Minibinder designs against the molybdopterin synthase catalytic subunit

Target, the molybdopterin synthase catalytic subunit from Alphaproteobacteria: METRLTTETIDAAAELDRFTKAVPGAGAVVSFTGIVRGGNGVTALELDHYPGMTEASIESLARETGSRFGISSLLAVHRAGHIPAGETVVFVAAAAEHRRAAFQAADCLMDRLKTDAVFWKREITAGGGARRIEPHDKDHEDQRRWMEDDGGHR

Starting binder, 87 residues: QKKSERRYEFTAKSGTKYRIRIDIETGEFYLSFDKKEELTEEDKEFLKRFLKIIIRAGLIEEGVSESELRKKLRKFLDKFFEQIEKR

This is the structural model for those sequences.
């Protein structure tokens, strides 16, 4: 299990190749590449973090996700700082014996990172303005789904 | 040594350092800081998000059932922030 927070560009293809070579016995590998979307004047995303704290939160989210789905082979690489539109902000990968667990772990970890990871998020516009981003109701709804899976009501 | 114990340093936006020690098993915590209260509402929100993640993960590792998890987590967080408001 590996988690990283970086201010450097994420090379998702290289991360996937490295991760896959590290799990030669896996029957499935699932990955997700999150990309900053441009449009409506948005040119970049800025992510402030609390050094040490944000890294620990990402690691704990990944560890909890791995425990929930019985997966020890997880990767999360998250970028912080100034991230231009079109660039990768996050890469996650999960490996498992079968595809369902790998899909579920990757999806769950992304939901948790979007909602819970300790970042202050701002969109940067062409005029140089910044707008703070709050978690969406949909993001909280998706997270609630994963937190309630063991209850058997969904 | 004591795997139920977690230690963190939190730097508020003001630059004030907070040192946090939490024992997940016992529910005890210790908070120290360089000077009296400089936390903004933004700092408190990020601290709450962080503690929710860490304490939840720790409670699961200690074997707390899903049915008790929400209640114990809320009690932990309430107690922690009550102490911060006093300081």
């Amino acid at each position: 299990m590996e988690t990283r927070l970086t201010t450097e560009t994420i090379d998702a293809a290289a991360e996937l190749d490295r991760f896959t070579k590290a799990v030669p016995g896996a029957g499935a590998v699932v990955s997700f590449t999150g990309i900053v979307r441009g449009g409506n004047g948005v040119t970049a995303l800025e992510l402030d973090h609390y050094p040490g704290m944000t890294e620990a939160s990402i690691e704990s989210l990944a560890r909890e996700t791995g425990s929930r789905f019985g997966i020890s082979s997880l990767l999360a690489v998250h970028r912080a700082g100034h991230i231009p539109a079109g660039e990768t902000v996050v890469f996650v990968a999960a490996a498992a014996e079968h595809r369902r667990a790998a899909f579920q772990a990757a999806d769950c970890l992304m939901d948790r990172l979007k909602t819970d990871a300790v970042f202050w998020k701002r969109e940067i516009t062409a005029g140089g303005g910044a707008r703070r981003i709050e978690p969406h109701d949909k993001d909280h709804e998706d997270q609630r789904r994963w937190m309630e899976d063991d209850g058997g009501h969904r | 040594q004591k795997k139920s114990e977690r230690r963190y340093e939190f730097t508020a936006k003001s630059g004030t350092k907070y040192r946090i020690r939490i024992d997940i098993e016992t529910g005890e915590f210790y908070l120290s800081f360089d000077k009296k209260e400089e936390l903004t509402e933004e700092d408190k929100e990020f601290l709450k998000r962080f503690l929710k993640i860490i304490i939840r993960a720790g409670l699961i590792e200690e074997g707390v059932s899903e049915s008790e998890l929400r209640k114990k987590l809320r009690k932990f967080l309430d107690k922690f922030f009550e102490q911060i408001e006093k300081r």

The site on the target combines a helical face running from M53 to R68, the neighboring Y50 and P51 loop, and a stretch from D116 to W120. The binder lays its first helix across it, with F46, F50 and I53 on largely nonpolar surface and R56 paired with target E64. Its first strand and the following loop sit by target Y50. All structures here, and all verdicts on binding, come from computation rather than measurement.

The first design, I53M+A57K, underperforms the start badly in silico. Binder I53 packs against target S57, L61 and D116, while A57 only grazes target S60 and E64. The variant cannot be placed reliably on the target. Both new side chains are longer and more flexible, so crowding is plausible, and the start remains the working design.

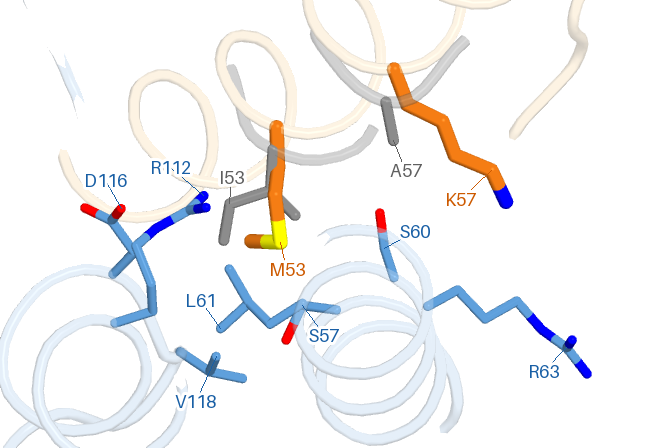
I53M+A57K near target S57, S60, L61 and D116, with old side chains gray, new ones orange and target residues blue. In every panel, a dashed line is a polar contact in that particular model; only those that persist from model to model count as bonds in the text.

With F50L+R56N+A57H, predicted binding is much weaker, and again no dependable pose emerges. Binder F50 had covered target M53 and A56, and R56 had lain against target E64 and M147. Asparagine is too short and lacks the charge to reproduce the salt bridge to E64, though any of these edits could be responsible.

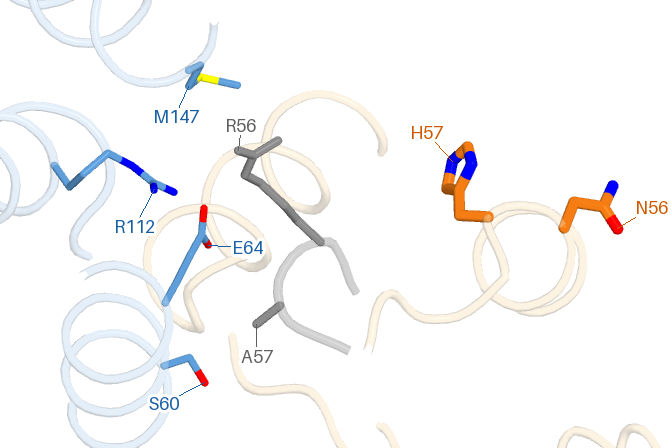
R56N+A57H, with the variant laid onto the earlier pose, near target S60, E64, R112 and M147.

T11E+F50A outperforms the start in silico and becomes the working design. Binder T11 had hardly reached target Y50, whereas E11 forms a backbone-to-backbone hydrogen bond with target P51. The small A50 still touches target M53 but lets go of A56. Elsewhere, binder K13 gains a salt bridge to target D48, and binder A57 settles against target S60. The new hydrogen bond does not use the glutamate side chain, so the benefit may lie in how the strand seats.

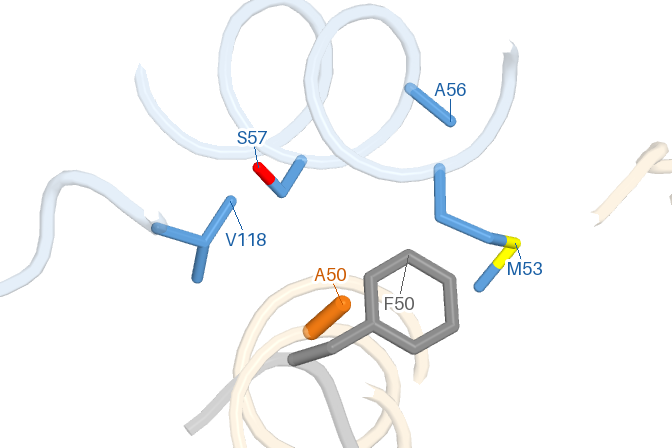
F50A beside target M53, A56, S57 and V118.

F46T+I54V+I60V is predicted to diminish binding and is dropped. Binder F46 spans target Y50, M53, T54 and V118, but threonine keeps only Y50. V54 adds contact with target S60, while V60 loses the packing against target E64. The pose shifts, with binder E42 gaining a salt bridge to target R132 and K13 leaving target Y50. With alanine already at binder position 50, removing this ring may leave too little bulk over the nonpolar patch.

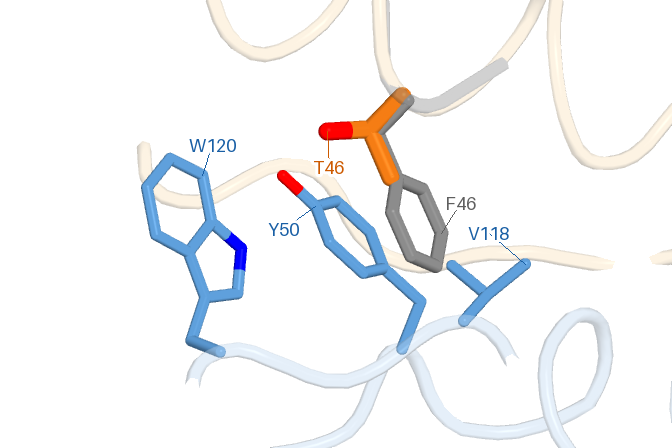
F46T, with the old binder laid onto the new pose, near target Y50, V118 and W120.

R49K+I54V leaves predicted binding about level, so the working design stays. Lysine keeps the packing of binder R49 on target V118 but lacks its hydrogen bond to the backbone of target A117. Valine touches target A56 just as isoleucine does. Both conservative edits appear tolerable in this setting.

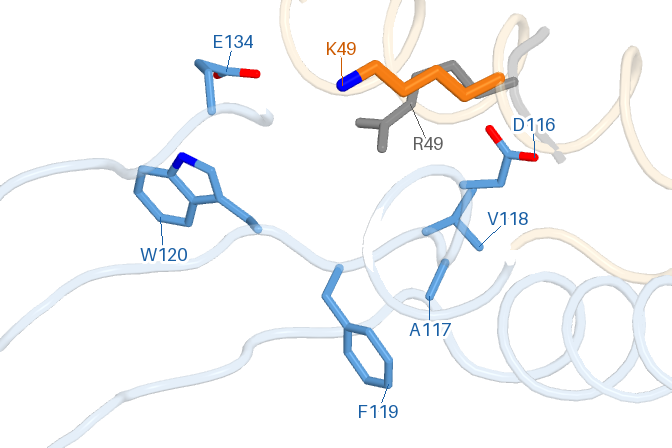
R49K alongside target D116, A117, V118 and F119.

Predicted binding falls steeply with E11Y+I53T+I54Y, which yields no trustworthy pose. The edited residues had bonded to target P51, packed on target S57, L61 and D116, and touched target A56, respectively. Threonine offers less nonpolar surface than binder I53, and tyrosine may be too large for position 54, but these effects cannot be separated.

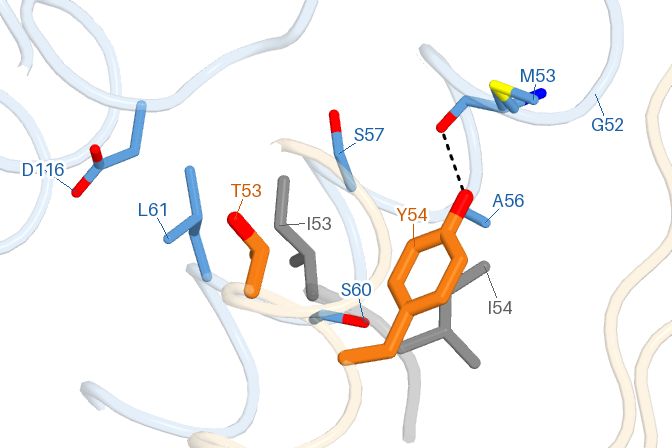
I53T+I54Y among target M53, A56, S57, L61 and D116.

E9N+A12M+K13R is predicted to boost binding, and all three edits are carried forward. Binder M12 packs on target Y50 and M53, where alanine only brushed Y50. R13 gives up the lysine's salt bridge to target D48 in this model but lies against both Y50 and W120, a setting suited to arginine's flat, charged end. N9 stays peripheral, and binder E42 gains a salt bridge to target R132. Fuller coverage around Y50 is a likely reason for the gain.

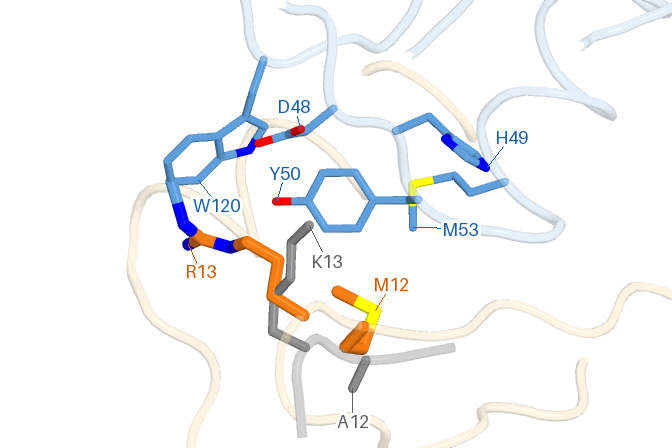
A12M+K13R near target D48, Y50, M53 and W120.

M12I+I54T+R56N falls far behind the working design in silico, with no reliable placement. It puts a branched side chain where binder M12 reached target Y50 and M53, adds a hydroxyl where I54 touched target A56, and removes the charge paired with target E64. R56N recurs from an earlier steep loss, which casts suspicion on it without isolating it.

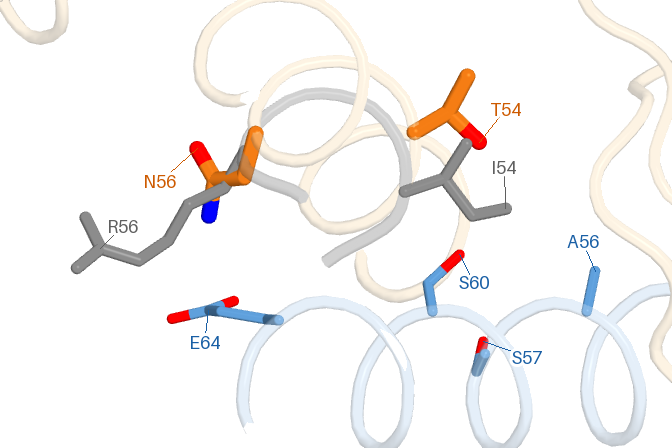
I54T+R56N, with the variant laid onto the earlier pose, near target A56, S57, S60 and E64.

For R13F+R56K, too, predicted binding is far weaker and the pose is unresolved. Phenylalanine might in principle pack on target Y50 and W120 as binder R13 does, and lysine could still pair with target E64. Evidently such resemblance is not enough for at least one position, or for the pair. Arginine's reach and spread of hydrogen bond donors may matter.

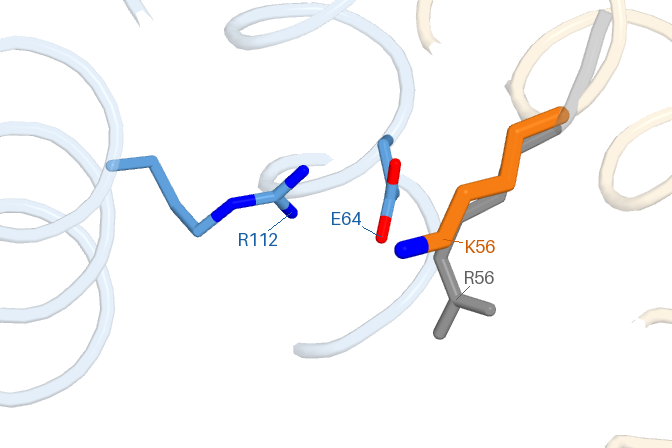
R56K, with the variant laid onto the earlier pose, near target E64 and R112.

R49K+A50F underperforms by a wide margin in silico. The restored binder F50 covers target M53, A56 and S57, and K49 moves from the arginine's place on target V118 and P135 to D116 and the backbone of T115. Meanwhile binder E11 loses its hydrogen bond and packing with target P51, and L47 leaves target M53. Since R49K was tolerated earlier, the trouble may be a combination that unseats the strand.

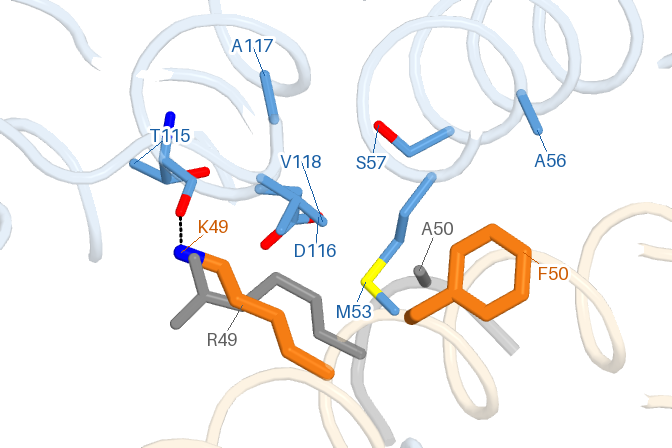
R49K+A50F near target M53, A56, S57, T115, D116 and V118.

A50F+K75N makes little difference to predicted binding and is not kept. Binder F50 again extends to target A56 and S57, but M12 loses contact with target M53, perhaps offsetting the gain. Position 75, on the binder's second helix, has no lasting target contact in either form. The ring alone therefore seems unlikely to explain the preceding loss.

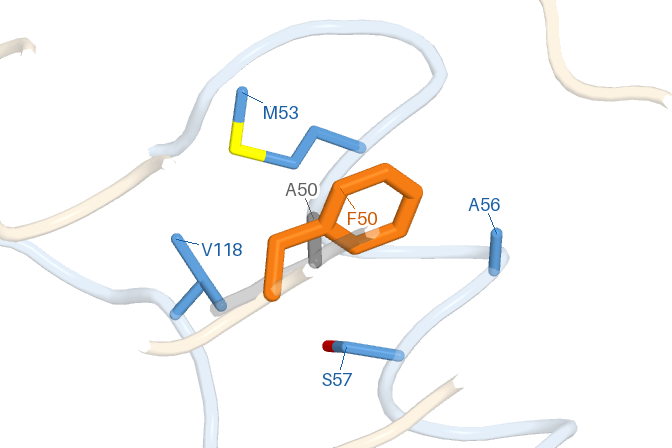
A50F against target M53, A56, S57 and V118.

Predicted binding is stronger with F46T+A50F, which becomes the working design. Binder T46 touches target Y50 and M53, giving up the ring's contacts with V118, F119 and W120, while F50 covers target M53, A56 and S57. Binder L47 leaves target M53, and R49 leaves V118. Lost contacts do not explain a gain, but the comparisons suggest a trade: F46T was part of a loss alongside A50, and A50F brought no gain alongside F46. One ring across these neighboring helical turns may fit better than two or none.

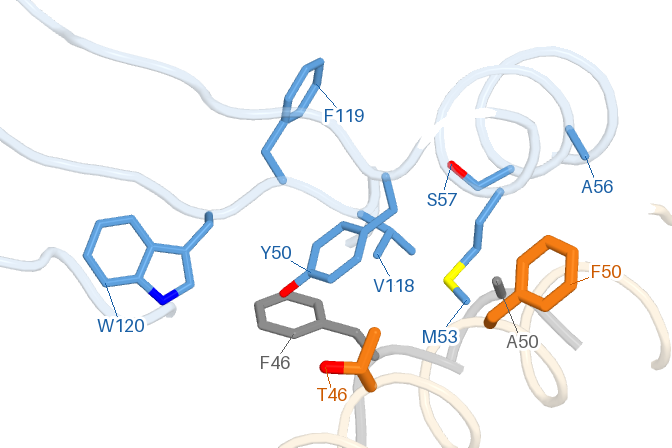
F46T+A50F near target Y50, M53, A56, V118 and W120.

M12L+R13V+I54N is predicted to diminish binding sharply, and no credible complex is found. In the working design, binder M12 and I54 now touch the target only lightly, whereas R13 pairs with target D48 and packs on Y50 and W120. Valine has neither the charge nor the length for that role, making it the leading suspect, although asparagine at 54 could also disturb the binder's own packing.

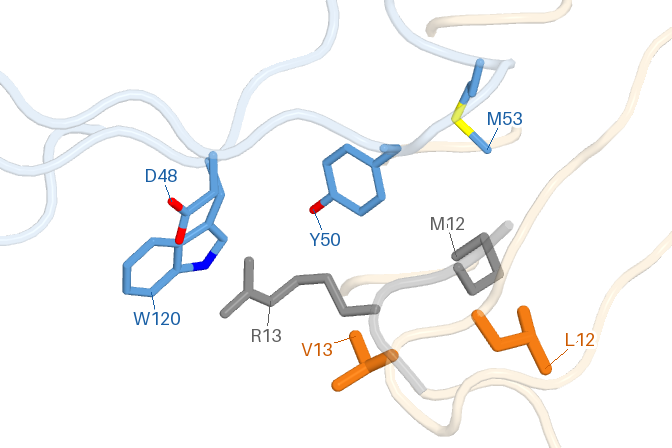
M12L+R13V, with the variant laid onto the earlier pose, near target D48, Y50, M53 and W120.

E11D+R13L also does far worse in silico. Neither new residue holds a steady target contact, so the bond to P51 and the contacts with D48, Y50 and W120 all disappear. Binder E42 loses its hydrogen bond to target W120, and R56 leaves target M147. The strand and loop appear to help position the helix as well.

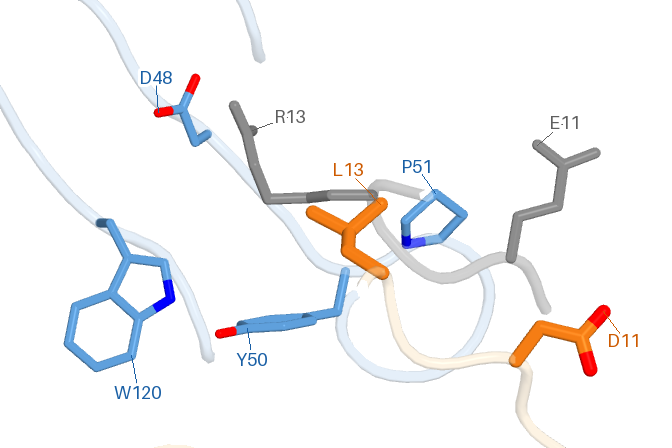
E11D+R13L near target D48, Y50, P51 and W120.

Y8F+R49L+E61D gives much weaker predicted binding. Binder F8 packs on target A56 as the tyrosine did. L49 packs on target V118 but cannot replace the arginine's hydrogen bond to the A117 backbone, and the shorter D61 loses the salt bridge to target R63. Binder E42 gains packing on target W120 but parts from R132. Because lysine at 49 once dispensed with the A117 bond harmlessly, the lost charge pairs may matter more.

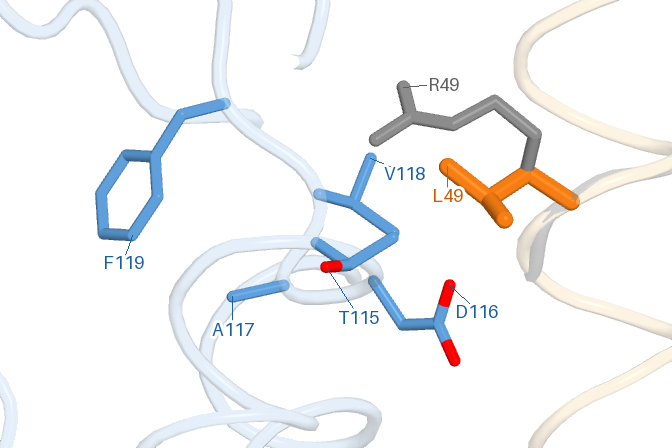
R49L beside target T115, D116, A117 and V118.

F10M+I53N underperforms heavily in silico and is set aside. Binder M10 keeps contact with target M53 but loses G52. N53 touches target D116 and hydrogen bonds to its backbone, yet abandons S57 and L61. The new polar bond probably cannot repay the lost nonpolar packing.

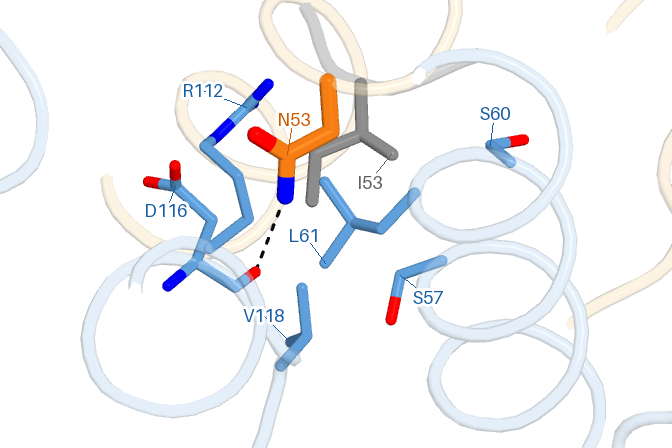
I53N among target S57, L61, R112 and D116.

The best design overall is the one reached with F46T+A50F. It carries E9N+T11E+A12M+K13R+F46T relative to the start, with F50 restored, and far outperforms the start in silico, with a confidently modelled interface.

Final binder: QKKSERRYNFEMRSGTKYRIRIDIETGEFYLSFDKKEELTEEDKETLKRFLKIIIRAGLIEEGVSESELRKKLRKFLDKFFEQIEKR

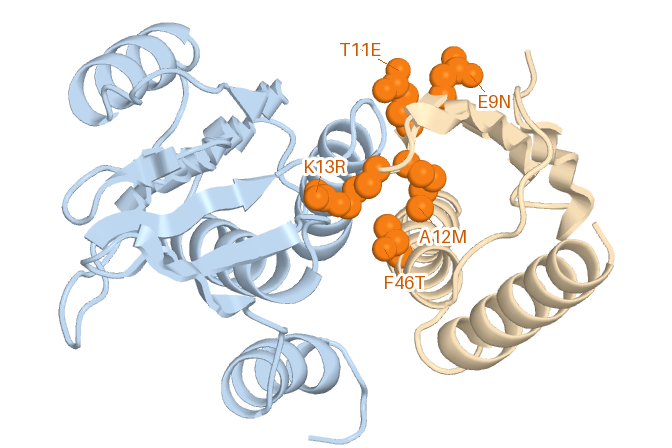
The whole final complex, with the target pale blue, the binder pale orange and side chains that differ from the start shown as orange spheres.

The predictions favor a nonpolar center, with binder F10 and F50 over target M53 and binder I53 against target S57, L61 and D116. They prefer a single aromatic ring across binder positions 46 and 50, best as T46 with F50. At one edge, they favor a strand close enough for the E11 backbone to bond with target P51, and a long, positive residue at 13, as in R13 against target D48, Y50 and W120. Charge pairs complete the rim, joining binder E42, R56 and E61 to target R132, E64 and R63, respectively, while binder R49 reaches the target A117 backbone.

The predictions disfavor uncharged, nonpolar residues at binder position 13, replacement of I53 or R56, bulky or polar residues at 54, and larger side chains at 57. They also caution against shortening E61 or removing the charge at 49. These edits were always tested alongside others, so the most persuasive warnings are the recurring ones at 13, 53 and 56.